The binder covered a mostly helical surface near the C-terminus of NrdR, a transcriptional repressor from Desulfatibacillum aliphaticivorans. Valines, leucines and phenylalanines lined this patch, with a short loop at one end and charged residues around the rim. A 67-residue minibinder lay against it with two helices. All structures and binding outcomes described here came from computational prediction, and none was measured in an experiment.

Target sequence: MKCPYCGETEDKVIDSRQGKEADVIRRRRECLSCSRRFTTYEKVEDMPLVIIKKDGRREVFNGEKVRAGMLRACEKRNISVHVIDEFIEQLERDLRETGEKEVPSHQVGEAIMNKLHELDDVAYVRFASVYREFKHVNDFISELKYLLKQQQKGGK

Starting binder: SDLEEEFERLQEEMVDVMEILVKLVEKFKAAGGKDKEIIKEIEAYIEILEKLLEEAKKVNAAREAAQ

Structure prediction before any mutation:
Amino acid sequence: MKCPYCGETEDKVIDSRQGKEADVIRRRRECLSCSRRFTTYEKVEDMPLVIIKKDGRREVFNGEKVRAGMLRACEKRNISVHVIDEFIEQLERDLRETGEKEVPSHQVGEAIMNKLHELDDVAYVRFASVYREFKHVNDFISELKYLLKQQQKGGK
Amino acid sequence: SDLEEEFERLQEEMVDVMEILVKLVEKFKAAGGKDKEIIKEIEAYIEILEKLLEEAKKVNAAREAAQ
Repeated sequence: MKCPYCGETEDKVIDSRQGKEADVIRRRRECLSCSRRFTTYEKVEDMPLVIIKKDGRREVFNGEKVRAGMLRACEKRNISVHVIDEFIEQLERDLRETGEKEVPSHQVGEAIMNKLHELDDVAYVRFASVYREFKHVNDFISELKYLLKQQQKGGK
Repeated sequence: SDLEEEFERLQEEMVDVMEILVKLVEKFKAAGGKDKEIIKEIEAYIEILEKLLEEAKKVNAAREAAQ
């Protein structure tokens, strides 16, 4: 570890303790060059999920941003906030488990749209309109036209 | 801006029409898909929605060009 006093990189660990929150290891180190002591903390790397936008820009995945958009789409609908929170936690977990460091924004959007489609057709449409997902409004129209055509053919 | 307000109004209109369509589809299914009056209503609201969508696309393109 680079010494904060002299800049040399060789040291020895003289003490290690688990932090109060159990997810951090506190180490006391002594520089082999200048003999000064300093403290370091080790924790599991929390790798950010990176979302690749349509224009190629990169943005860190933000669960609060997704939540706000979904809640706006569900305004005045009978949909539990708990259901939305569970979905977002599961979505983030699923994206991390793929092992991909970068995820296309359309993949995140499709997951959200699929979930809203399960919950409420109005929320589904509102989310597409707010986030300018015109494709899904077109898909809704196509589904309705297909439904009507099946009735004409089959005499439903 | 005026374009922002126009886009928001078009979004609200699309939501209103889509909610009507969801309810009409529920009625259509409850009638066993045999009610020709409901079918005609669904077709009429689909045309309205298509026009609103095209207007929304145009307004959105104008907003982006102005930025």

Each round mutated the best design so far, the incumbent, and was judged against it.

Round 1 tested Q11W in the binder's first helix, where Gln11 rested on the target's Ser129 and hydrogen-bonded to its backbone. The mutation was expected to enhance affinity greatly, and the variant became the incumbent. Trp11 packed against the target's Arg132, Glu133, Phe134 and Val137. Its broad ring probably buried enough surface to outweigh the lost hydrogen bond. The binder's Arg63 also no longer sat near the like-charged Arg132.

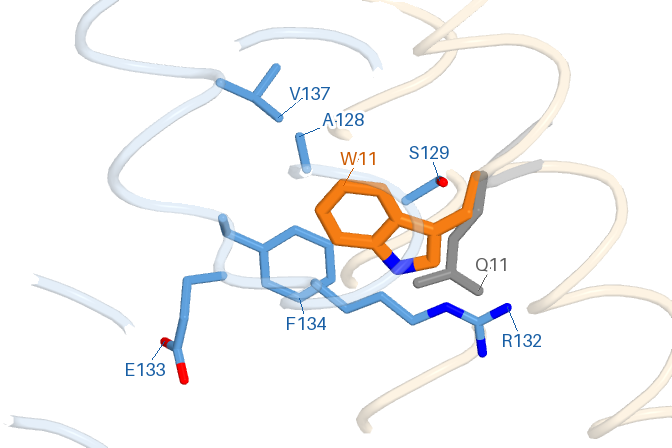
Q11W beside target Ser129, Arg132, Phe134 and Val137, with the old binder laid onto the new pose, the old side chain gray, the new one orange and target residues blue. Each close-up shows one of several predicted models, with close polar atoms joined by dashes; the text follows the consensus of the predictions, so the two can differ.

In round 2, E43K reversed the charge of a second-helix residue that only grazed the target's Leu148. Predicted affinity was essentially unchanged, and the mutation was not kept. Lys43 packed against Leu148, while the binder's Gly33 lost a backbone hydrogen bond to the target's Gln151. Charge seemed to matter little at this peripheral position.

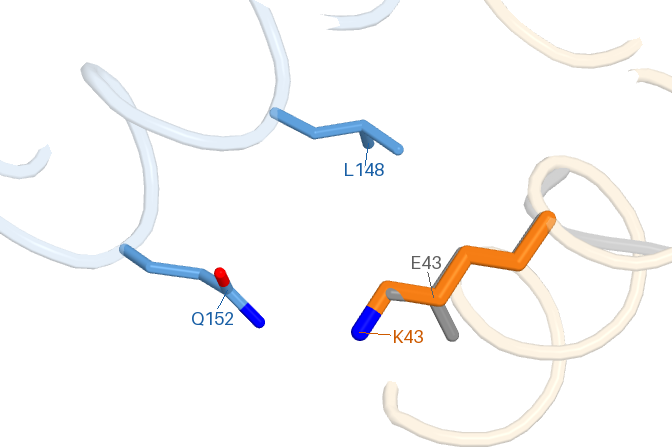
E43K near target Leu148 and Gln152.

Round 3 paired F7Y/V15T in the first helix. Phe7 had touched the target's Phe134, and Val15 its Val125 and Ser129. Together they were expected to enhance affinity, and both were carried forward. Tyr7 stayed on Phe134, Thr15 retained only Ser129, and the binder's Val22 gained contact with Val125. The added hydroxyls may have suited partly exposed sites, but neither mutation was tested alone.

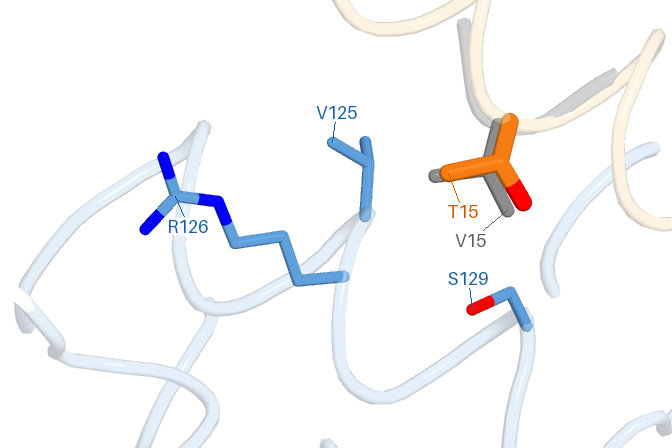
V15T with target Val125, Arg126 and Ser129.

Round 4 brought G33Q/N60M. Gly33, in the binder's loop, made the backbone hydrogen bond to Gln151, and Asn60, in the second helix, lay against Phe134. The pair made no appreciable difference to expected affinity, so the incumbent stayed. Gln33 lost that bond and merely brushed the target's Leu147 and Gln151, while Met60 kept the Phe134 contact.

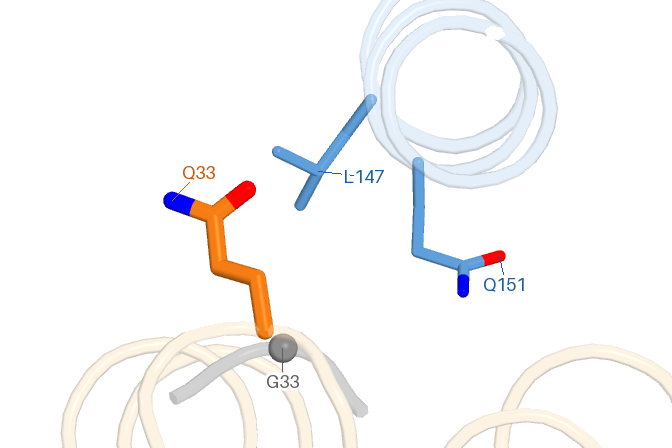
G33Q beside target Leu147 and Gln151.

Round 5 took G33Q alone, again replacing the glycine bonded to Gln151. Expected affinity held level, and the variant was set aside. Gln33 made the same glancing contacts, and the binder's Phe28 came off the target's Leu148. The loop's hydrogen bond thus appeared dispensable, and the comparison with round 4 suggested that N60M had contributed little.

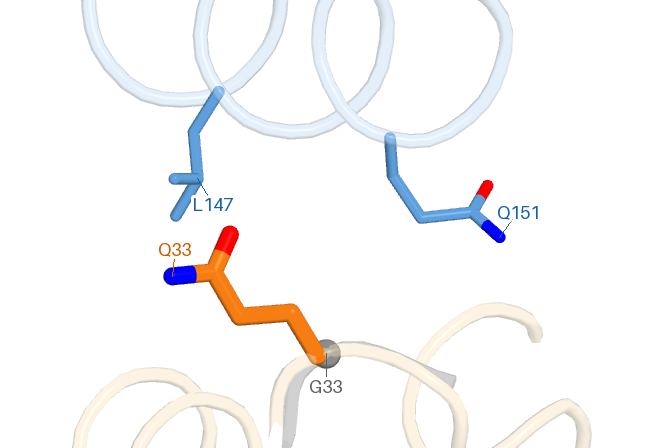
G33Q as a single mutation, near target Leu147 and Gln151.

Round 6 combined E8D/V22I in the first helix. Glu8 formed a salt bridge with the target's Arg132, and Val22 sat against its Asp121, Val122, Val125 and Phe140. An enhancement of affinity was expected, making this variant the incumbent. Both new residues kept their predecessors' partners, so the contacts alone did not explain the gain. Isoleucine may have filled its hydrophobic site more snugly, or the shorter aspartate may have held the salt bridge with less flexibility.

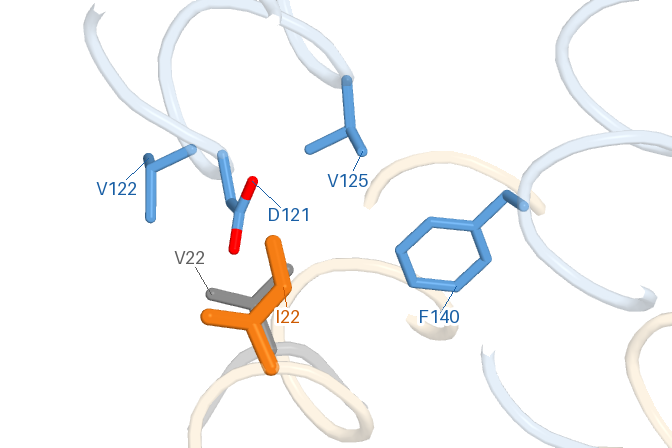
V22I among target Asp121, Val122, Val125 and Phe140.

In round 7, W11M/V25L changed two first-helix residues. Trp11 by then touched the target's Ala128, Ser129, Arg132, Phe134 and Val137, while Val25 met Leu147. These mutations were expected to reduce affinity sharply and were dropped. The variant could not be placed reliably on the target, so its contacts were unknown. A thin, flexible methionine was plausibly a poor substitute for the tryptophan ring, though Leu25 may have shared the blame.

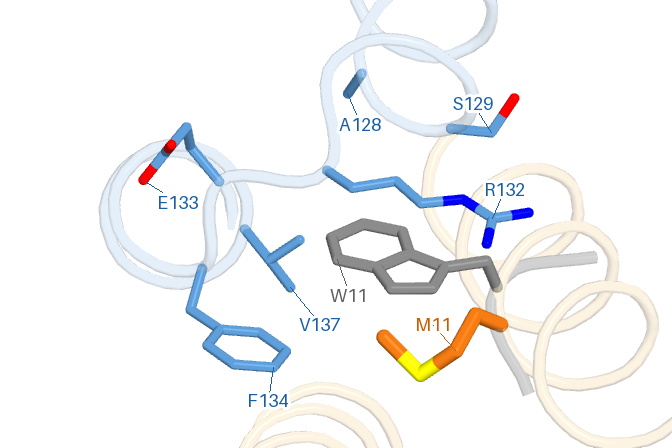
W11M near target Ser129, Arg132, Phe134 and Val137, with the variant laid onto the earlier design's pose.

Round 8 introduced L21R/E50R, one in each helix. Leu21 packed against the target's Phe140 and Leu144, while Glu50 touched Ile141 and formed a salt bridge with Lys145. A large reduction in affinity was expected, and the incumbent stood. The prediction gave no trustworthy binding arrangement. Either mutation could have been responsible, since one put a charge into a hydrophobic contact and the other set a positive residue opposite a lysine.

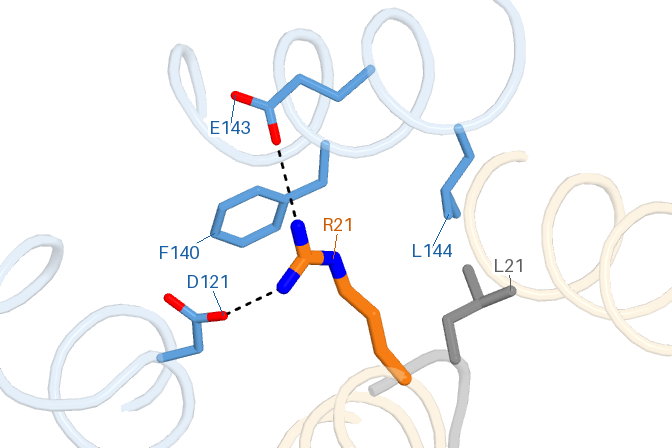
L21R with target Asp121, Phe140, Glu143 and Leu144.

Round 9 tried A56L, enlarging a second-helix residue that rested on the target's Phe134. This was expected to reduce affinity and was not adopted. Leu56 still touched Phe134, but the binder's Tyr7 moved from that ring to Arg132. Its Thr15 and Ile39 lost contact with Ser129 and Leu148, respectively, although its Met14 gained Val137. The extra bulk probably crowded an already well-packed spot.

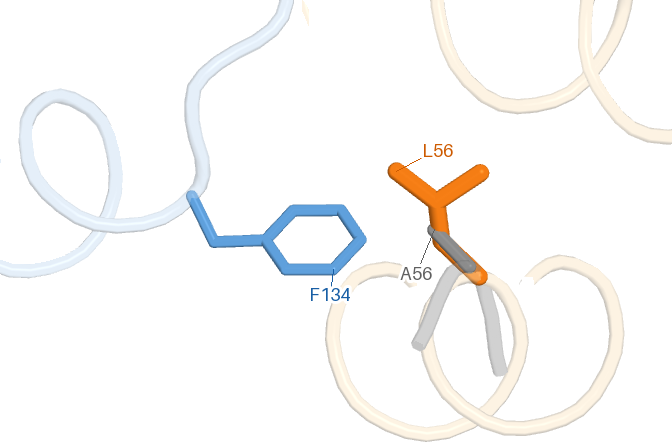
A56L against target Phe134.

Round 10 made W11F/L53Y, altering both the tryptophan that spanned Ala128 to Val137 and a second-helix leucine lying on Phe134 and Val137. Expected affinity was greatly reduced, and neither mutation was kept. Phe11 reached only Arg132 and Phe134, whereas Tyr53 retained the leucine's partners and added the target's Asn138. The smaller ring at position 11 was the likelier cause, though this pair could not establish that.

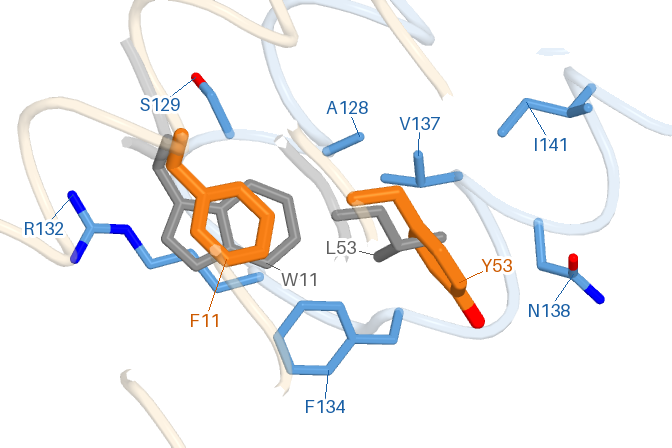
W11F/L53Y around target Ala128, Ser129, Arg132, Phe134, Val137 and Asn138.

In round 11, E19Y replaced a first-helix glutamate that formed a salt bridge with the target's Arg126. The mutation was expected neither to enhance nor to reduce affinity, leaving the incumbent in place. Tyr19 packed on Val125 and Arg126, while the binder's Trp11 lost Ser129 and its Met18 lost Val137. The new packing may simply have offset what was given up.

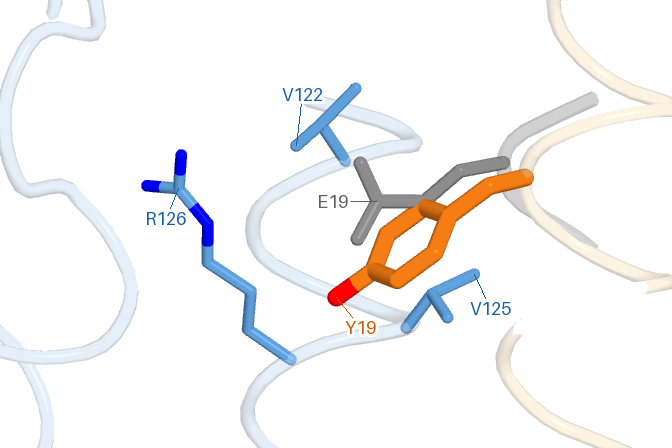
E19Y beside target Val122, Val125 and Arg126.

Round 12 tested F28R/E43M. Phe28, late in the first helix, covered the target's Leu147, Leu148 and Gln151, and Glu43 skimmed Leu148. Predicted affinity stayed about the same, and the pair went no further. Arg28 gave up Leu148 but still packed on Leu147 and Gln151, hydrogen-bonding to the latter, while Met43 made only marginal contact. At this edge, arginine could presumably pack with its stem and leave its charge in water.

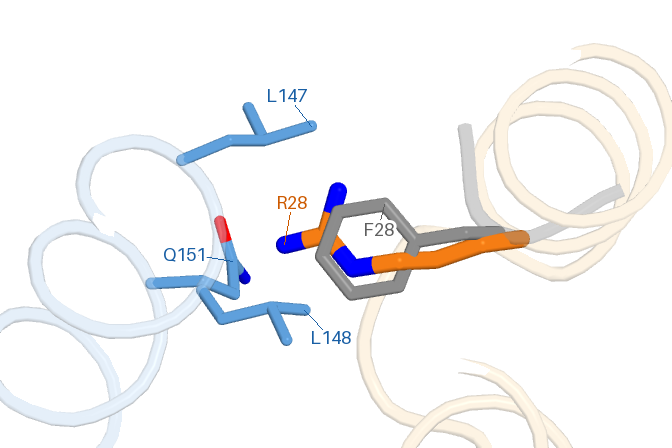
F28R with target Leu147, Leu148 and Gln151.

Round 13 joined E43N/L53Y, changing the glutamate at the fringe of Leu148 and the leucine on Phe134 and Val137. No real change in affinity was expected, and the incumbent remained. Asn43 hardly reached Leu148, and Tyr53 again added Asn138. Because tyrosine was tolerated here, the loss in round 10 pointed more strongly to W11F.

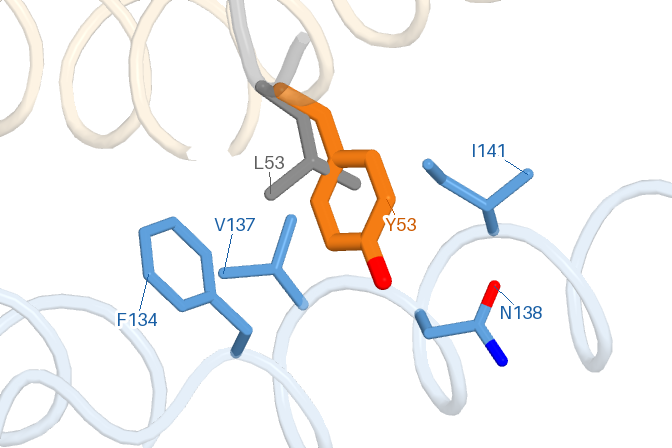
L53Y near target Phe134, Val137, Asn138 and Ile141.

Round 14 tried M18W in the middle of the first helix, where Met18 nestled against the target's Val125, Val137 and Phe140. Affinity was expected to be reduced, so the methionine stayed. Trp18 kept those partners and added Tyr124, Ala128 and His136, but the binder's Val25 and Lys29 both lost Leu147. The rigid ring may have pried the helix away farther along, showing how local contacts can come at a distant cost.

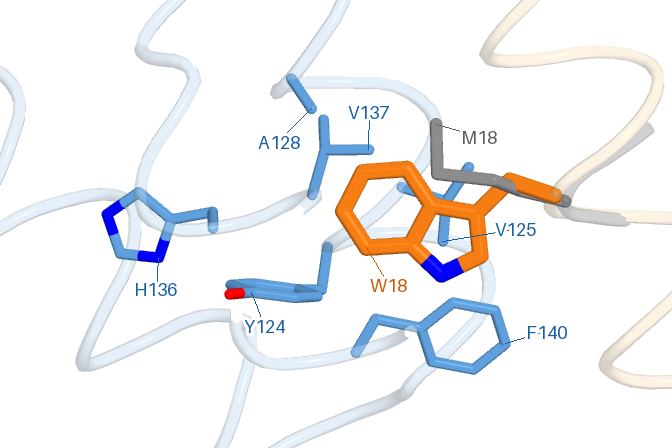
M18W among target Tyr124, Val125, Ala128, His136, Val137 and Phe140.

In round 15, W11E put an acid in place of the ring that contacted Ala128, Ser129, Arg132, Phe134 and Val137. It was expected to reduce affinity severely and was discarded. Glu11 formed a salt bridge with the target's Arg72, touched Ser129 and Val130, and hydrogen-bonded to the Val130 backbone. These polar contacts apparently could not replace the packing on Phe134 and Val137. The binder's Arg63 also returned to the vicinity of Arg132.

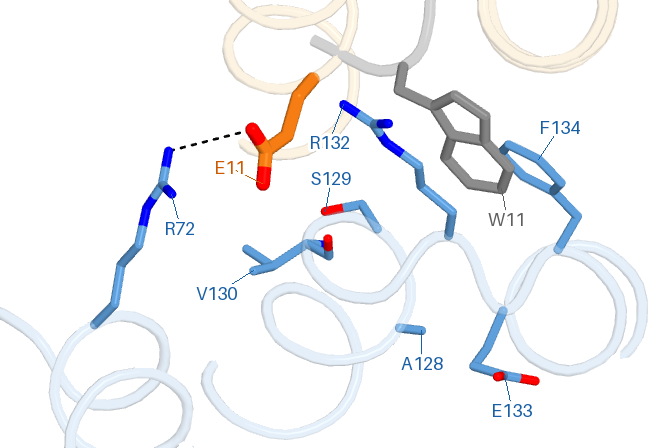
W11E with target Arg72, Ser129, Val130, Arg132 and Phe134.

Round 16 tested I22T/L53V. Ile22 lay against the target's Asp121, Val122, Val125 and Phe140, and Leu53 against Phe134 and Val137. The smaller pair was expected to reduce affinity and was not retained. Thr22 touched only Asp121, Val53 only Val137, and the binder's Asn60 lost Phe134. Both sites probably became underfilled, though their shares of the loss could not be separated.

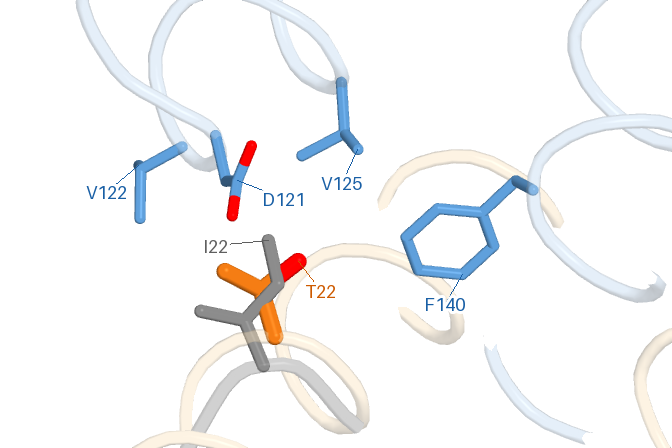
I22T beside target Asp121, Val122, Val125 and Phe140.

The best design overall was the incumbent from round 6, carrying F7Y/E8D/Q11W/V15T/V22I. Its interface was modelled with confidence, and it was expected to have far greater affinity than the starting binder.

Final binder: SDLEEEYDRLWEEMTDVMEILIKLVEKFKAAGGKDKEIIKEIEAYIEILEKLLEEAKKVNAAREAAQ

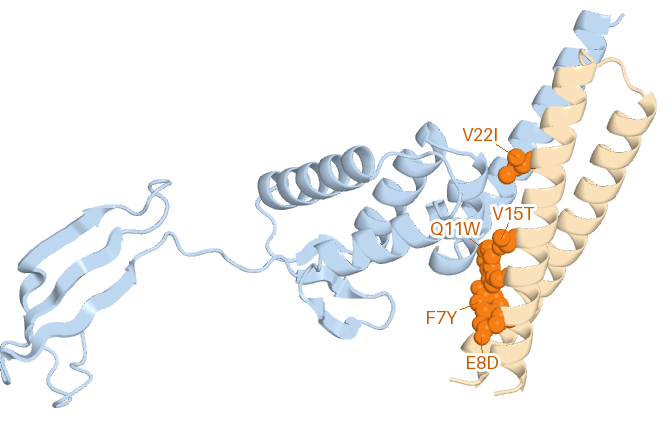
The whole final complex, with the target pale blue, the binder pale orange and side chains that differ from the start as orange spheres.

Above all, the predictions favored tryptophan at binder position 11, spread across the target's Ala128, Ser129, Arg132, Phe134 and Val137. Every variant that replaced it fared far worse. Along the hydrophobic strip from Val125 through Phe140 to Leu144, they favored nonpolar side chains of moderate size, namely the binder's Met18, Leu21 and Ile22. Around the target's Phe134, they favored a small residue at binder position 56 and accepted leucine or tyrosine at 53.

At the rim, the preferred design set Asp8 against the target's Arg132 and Glu50 against its Lys145, with Tyr7 and Thr15 flanking the tryptophan, although none of these was assessed alone. Binder positions 19, 28, 33, 43 and 60 tolerated the substitutions tried without predicted gain. The predictions argued against extra bulk at 18 or 56 and, less certainly because the mutations came in pairs, against shrinking 22 and 53 or placing arginine at 21 and 50.